Interviewer: The target is a DnaJ domain-containing protein from Nostocales: MQTGKCLYIFSGQGEAVLSVAISPDGKQVISGTIDRKISSWELETKKYHRTFSYLTSPYSHNGFINALVYSPNGNIIASASGDKTIRIWQSSTGTIKRTLNGHTDAVLAIAISSDSTILVSGSADKTIKLWNFQTGALLATISGFSPLVFSLDGTMLISGDQDGTIKIWQLESRDNLPLTGEWWEILGVEPKTHPKDVKLAYLRLAKLYHPDINSSVIAKTAMQAVNQAYQKFQQQLKTHKTHN

The starting minibinder is: RLRPVATLRPRRVREGDAEIRLASFRESAIALVRRDGRLTLFVGPRSPDFERRVRRAVRTGDRSGFRVAEVPAPR

A model of the two together, with the target as the first chain:
């Protein structure tokens, strides 16, 4: 299934569309119009589905919608606006989950990591900001510019700059661990790691994906994988202890 | 956090009124296109036909096969 942006869409004539995104399942498209509204449409039928509104306002933002993305599981939408904010929305209900404040000029670009842990934003304020996607916490600010895309393997951020250069960035020590494979790969440790350190790695990952903080489907899947990996480690530890 | 890995100096080509800057890094091919007051980043698999596919995307608007981000060009 093709995910992401780039499909041409026939829609009824209305306000000029500034940004679009296609749902990961390929069934819906969202659009941000010049009149500051985000709307979703069923792709196959081309019929209107819903409008995303903030509280009592008929608008999604107080400025142009410069960029839109779906989270990888399709449950969350992020929007970037000329009003200097990023807003996070529940896709199924059209209701707001958060507003991310911090940029001092229009937000022009956003991207979400494939594991749904990091949101990256680029702004006319000449900064790139990293946010914890699950909590909305600002993680880092660097000097840079949009546009922004994650690399094909999801391990790097690629940005274009006004001077015509292309910058490559690596997520350091926060690289997302696989959800399948050997238990040590899932927990981000070596197979011979001391049991105390394996437990510490498990506890860090369990905090990151805990349902009280992260309610996304991806976080649930990650938590299940992390729990299962730790259970496999404990079984191996038990087997070795009984032979010693 | 974010650690800089590289700053690429792309080579320049043109497609009509669009300036296309082309580079590659590891398994990715990258194009930065300036046209009509917009700046567009294309990323796709590294391949000998990448430039041709980008030129077609610029001409036709069909961006399938790429990861794309587009912003207004700053002042």

Designer: Every structure and binding outcome here is a model's prediction, not a measurement.

Interviewer: The first trial is R63Y. What happens in this binder loop?

Designer: R63 has no consistent target contact, and the variant matches the parent sequence in silico. Y63 reaches target C6, apparently to little effect. R63 stays.

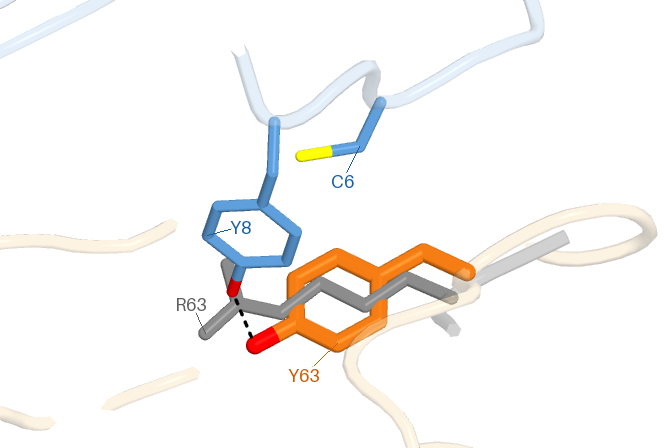
R63Y near target C6 and Y8, with the old side chain gray, the new one orange and target residues blue. Here and below, any dashes link polar atoms that lie close in one sampled model; the text goes by what most predictions agree on, which may be fewer bonds.

Interviewer: What about L32R?

Designer: L32, in binder strand 4, rests against target G160, G164 and I166. The substitution underperforms badly in silico, with no reliable binding arrangement. A long, charged side chain probably suits this largely nonpolar patch poorly.

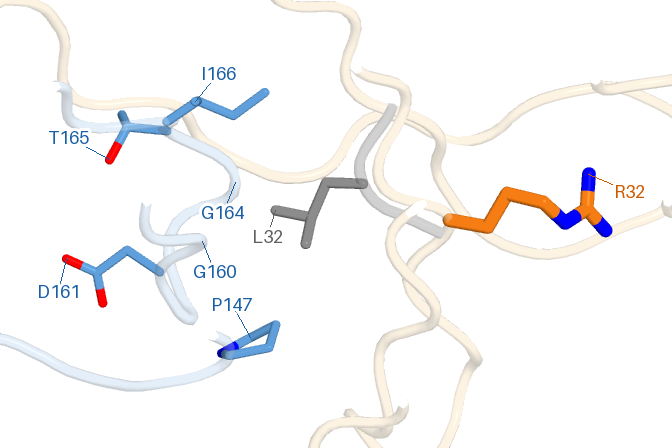
L32R, overlaid on the parent pose, near target G160, G164 and I166.

Interviewer: And V5I+L39V?

Designer: V5, in strand 1, makes backbone hydrogen bonds with target I168 and touches I168, W169 and Q170. L39, in strand 5, meets target P147. In silico, the pair underperforms by a wide margin. The model cannot place the binder confidently, and neither substitution can be singled out.

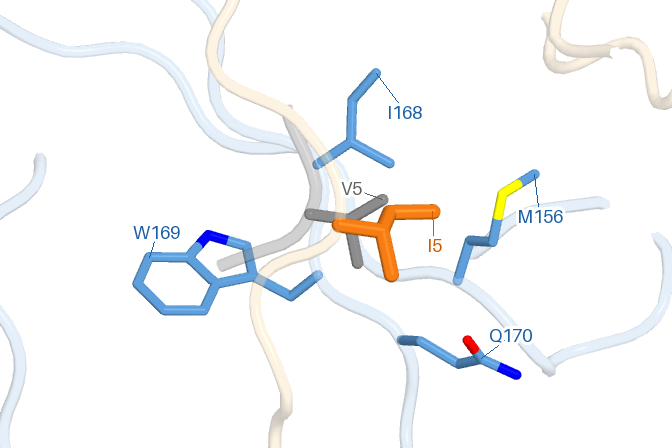
V5I beside target I168, W169 and Q170.

Interviewer: How does I30W fare?

Designer: I30, in strand 4, sits against target I158 and I166. Tryptophan heavily underperforms in silico, leaving the pose uncertain. Its rigid rings are hydrophobic but probably too bulky for this space.

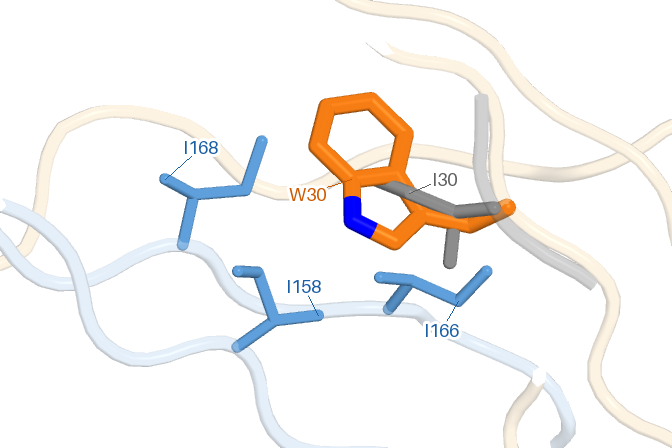
I30W near target I158, I166 and I168.

Interviewer: What does P74A do?

Designer: P74, in the binder's tail, touches target F145 and Q162. Alanine outperforms the parent sequence in silico and is kept. It gives up F145, but the backbones of binder A74 and P72 now hydrogen-bond to target Q162. Removing proline's ring frees an amide and loosens the chain, which may let the tail settle there.

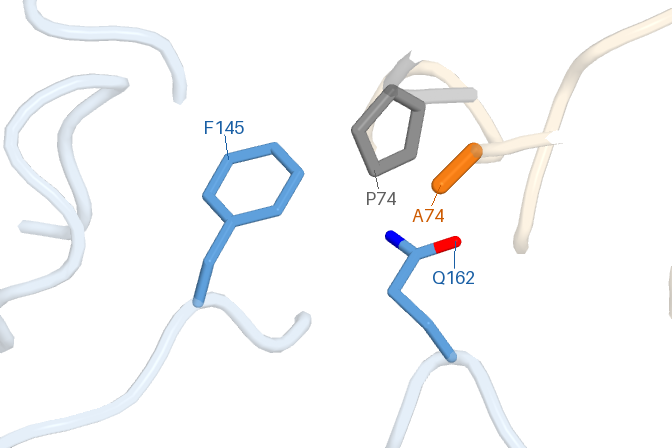
P74A beside target F145 and Q162.

Interviewer: Next is P4L+I30P.

Designer: P4, in strand 1, lies on target W169, and I30 on target I158 and I166. This variant underperforms severely in silico, and no dependable pose emerges. Proline at 30 could break the strand's hydrogen bonding, though P4L may also contribute.

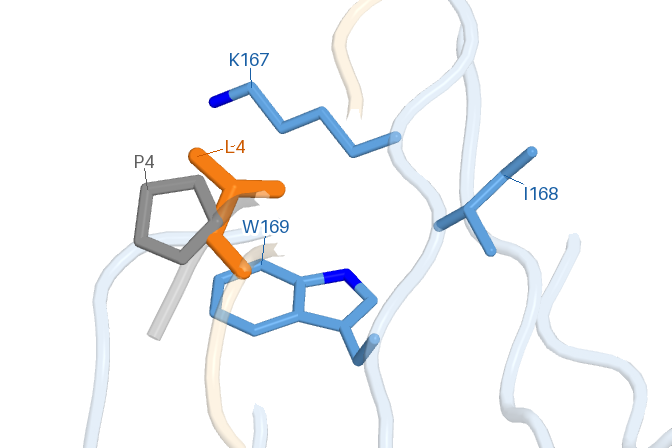
P4L near target K167, I168 and W169.

Interviewer: What about R1M, at the binder's N-terminus?

Designer: R1 touches target E172 and pairs with its backbone. The variant ties with the parent sequence in silico. M1 retains the backbone pairing and reaches target R204 and L208, while binder V71 loses target F145. Arginine's charge seems dispensable, but the substitution is not adopted.

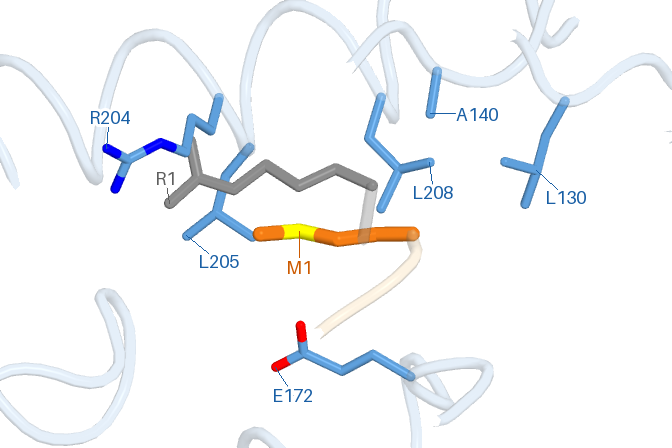
R1M near target E172, R204 and L208.

Interviewer: And F25Y+G44I?

Designer: F25, in strand 3, contacts target M156 and I168, while G44, in strand 5, only grazes target L152. In silico, performance is essentially unchanged. Both new residues meet the target as the old ones did, which may explain the tie, although binder P72 loses target L108. Neither is kept.

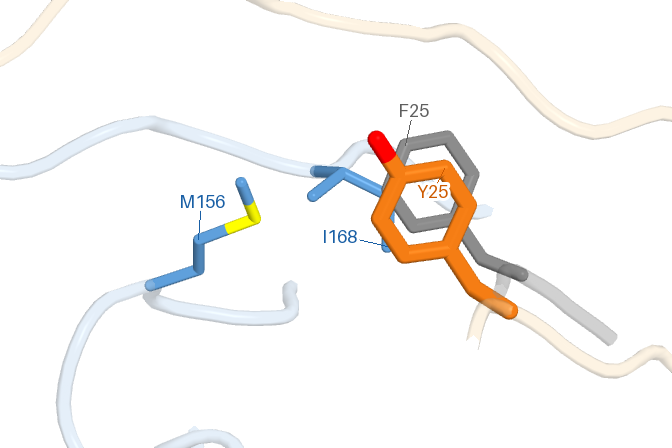
F25Y beside target M156 and I168.

Interviewer: How about L8H+L41Y?

Designer: L8, in strand 1, pairs with the backbone of target I166 and touches I166 and I168. L41, in strand 5, nestles among target P147, L148, V149, I158 and S159. Together the substitutions underperform sharply in silico, without a trustworthy pose. Either polar ring could disturb the close hydrophobic packing.

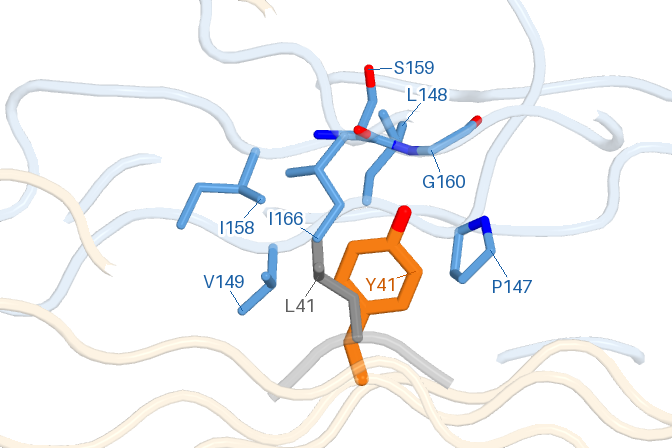
L41Y among target P147, V149, I158 and S159.

Interviewer: What does R1V do?

Designer: R1 still contacts target E172 and pairs with its backbone. Valine performs on a par with it in silico. V1 preserves those interactions and hydrogen-bonds through its backbone to target D175, with no evident benefit. The parent sequence stands.

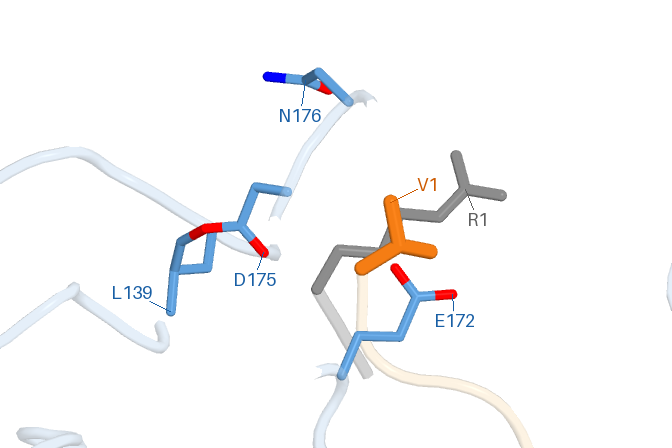
R1V near target E172 and D175, with the old binder overlaid on the new pose.

Interviewer: Next is V5I+A69I.

Designer: V5 pairs with target I168 and touches I168 and Q170. A69, in strand 6, meets target P147 and L148. The combination underperforms in silico. I5 keeps the pairing but trades target Q170 for M156, while I69 loses target L148 and reaches A109 and V149. Extra bulk at either site may shift the fit.

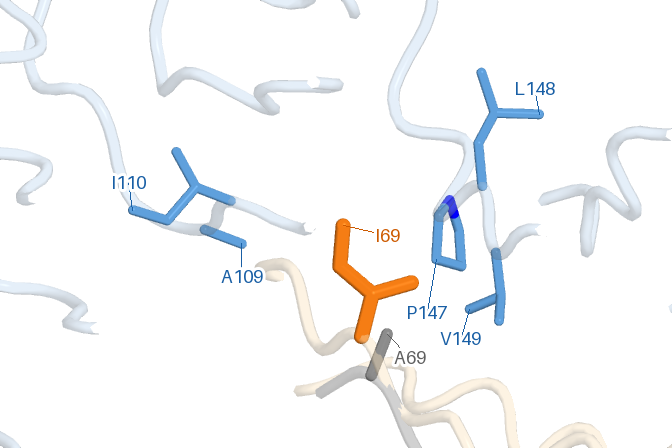
A69I near target A109, P147, L148 and V149.

Interviewer: And R1M+P72A?

Designer: R1 lies against target E172. P72, in strand 6, touches target L108 and hydrogen-bonds through its backbone to Q162. The result in silico is about even. M1 adds target L139, A140 and Y209, while A72 only brushes Q162. Elsewhere, binder R63 gains target G4, but binder F25 and V71 lose target M156 and F145, respectively. Gains and losses may cancel, and neither substitution is retained.

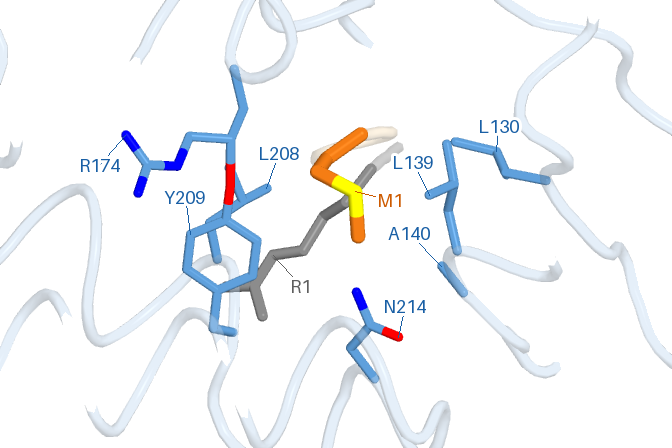
R1M near target L139, A140 and Y209, with the old binder overlaid on the new pose.

Interviewer: What happens with S28L+A69S?

Designer: S28, in strand 4, only skims target S151, L152 and I158, and A69 touches target P147 and L148. The pair outperforms in silico and joins the parent sequence. L28 settles against target S151, M156 and I158. S69 keeps alanine's contacts and hydrogen-bonds to the backbone of target L148. Binder V43 and P45 lose target L152, but binder E27 is no longer close to the similarly charged target D153. Fuller packing, the new bond or reduced repulsion could each help, so neither substitution gets sole credit.

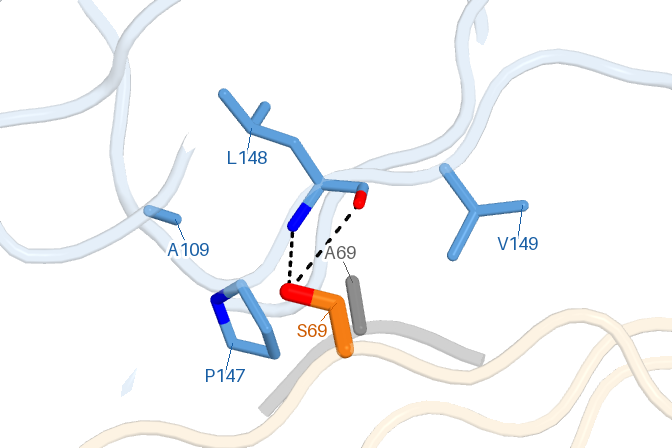
A69S beside target P147, L148 and V149.

Interviewer: How does L39V+S69M fare?

Designer: L39 touches target P147 and Q162, while S69 touches target P147 and bonds to L148. In silico, this variant underperforms dramatically. V39 loses Q162, and M69 loses L148 while reaching target A109. Binder R34 and P72 also lose their bonds to target Q162, and binder L32 leaves target I166. Every variant with valine at 39 or a large residue at 69 has fared poorly, so both are suspect, though neither appears alone.

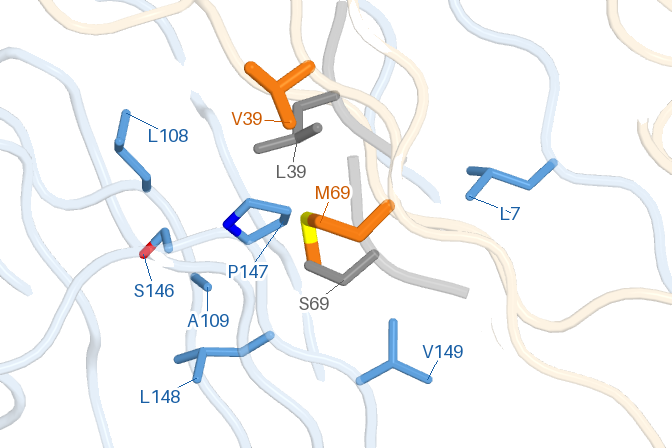
S69M and L39V near target A109, P147 and L148.

Interviewer: And R1M on the current parent sequence?

Designer: Here R1 only pairs with the backbone of target E172. Methionine outperforms it in silico and is kept. M1 maintains the pairing and lies against target L130, L139 and A140, while binder R9 gains target T165. That hydrophobic patch plausibly suits methionine. However, M1 reached part of it earlier in a variant that only tied, so the contacts do not fully explain the gain.

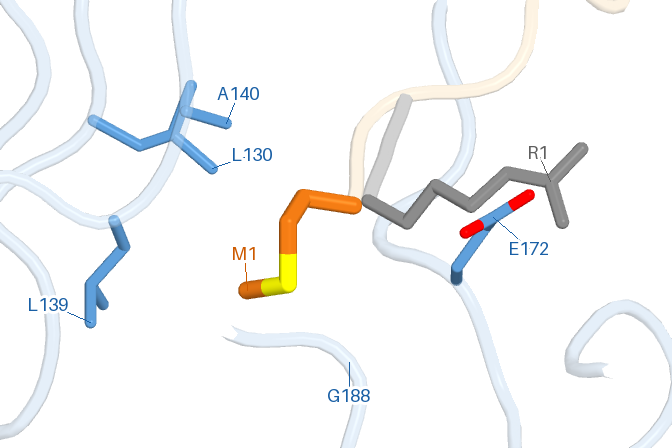
R1M beside target L130, L139, A140 and E172.

Interviewer: Which design is best overall?

Designer: The one carrying R1M+S28L+A69S+P74A, which far outperforms the starting design in silico and has a confidently predicted interface: MLRPVATLRPRRVREGDAEIRLASFRELAIALVRRDGRLTLFVGPRSPDFERRVRRAVRTGDRSGFRVSEVPAAR

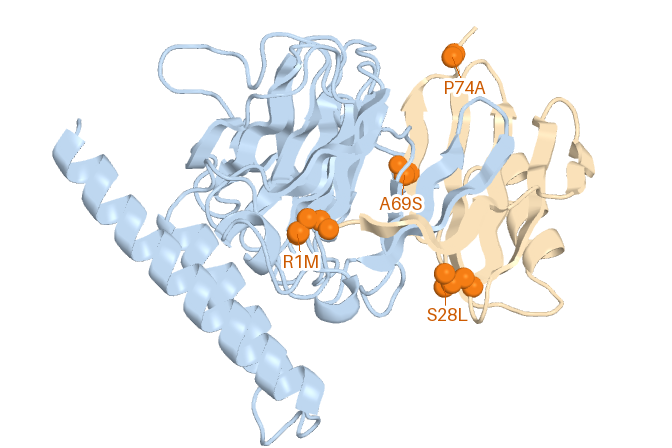
The final complex, with the target pale blue, the binder pale orange and the substituted side chains as orange spheres.

Interviewer: What does this target want from a binder?

Designer: The predictions favor a binder whose first strand pairs with the target backbone at I166, I168 and Q170, continuing to E172. Hydrophobic side chains carry much of the interface: binder L2 against target L130, I142, L157, W169 and L171, and binder V5, L8, L28, I30, L32 and L41 across the face around target V149, I158, I166 and I168.

At the edges, they favor leucine at binder position 39, a small hydrogen-bonding serine at 69, and alanine at 74 beside target Q162. Position 1 tolerates variety, with methionine helping in one background.

They disfavor arginine at 32 and tryptophan at 30. On the less certain evidence of paired substitutions, they also argue against proline at 30, polar rings at 8 or 41, valine at 39, and extra bulk at 5 or 69.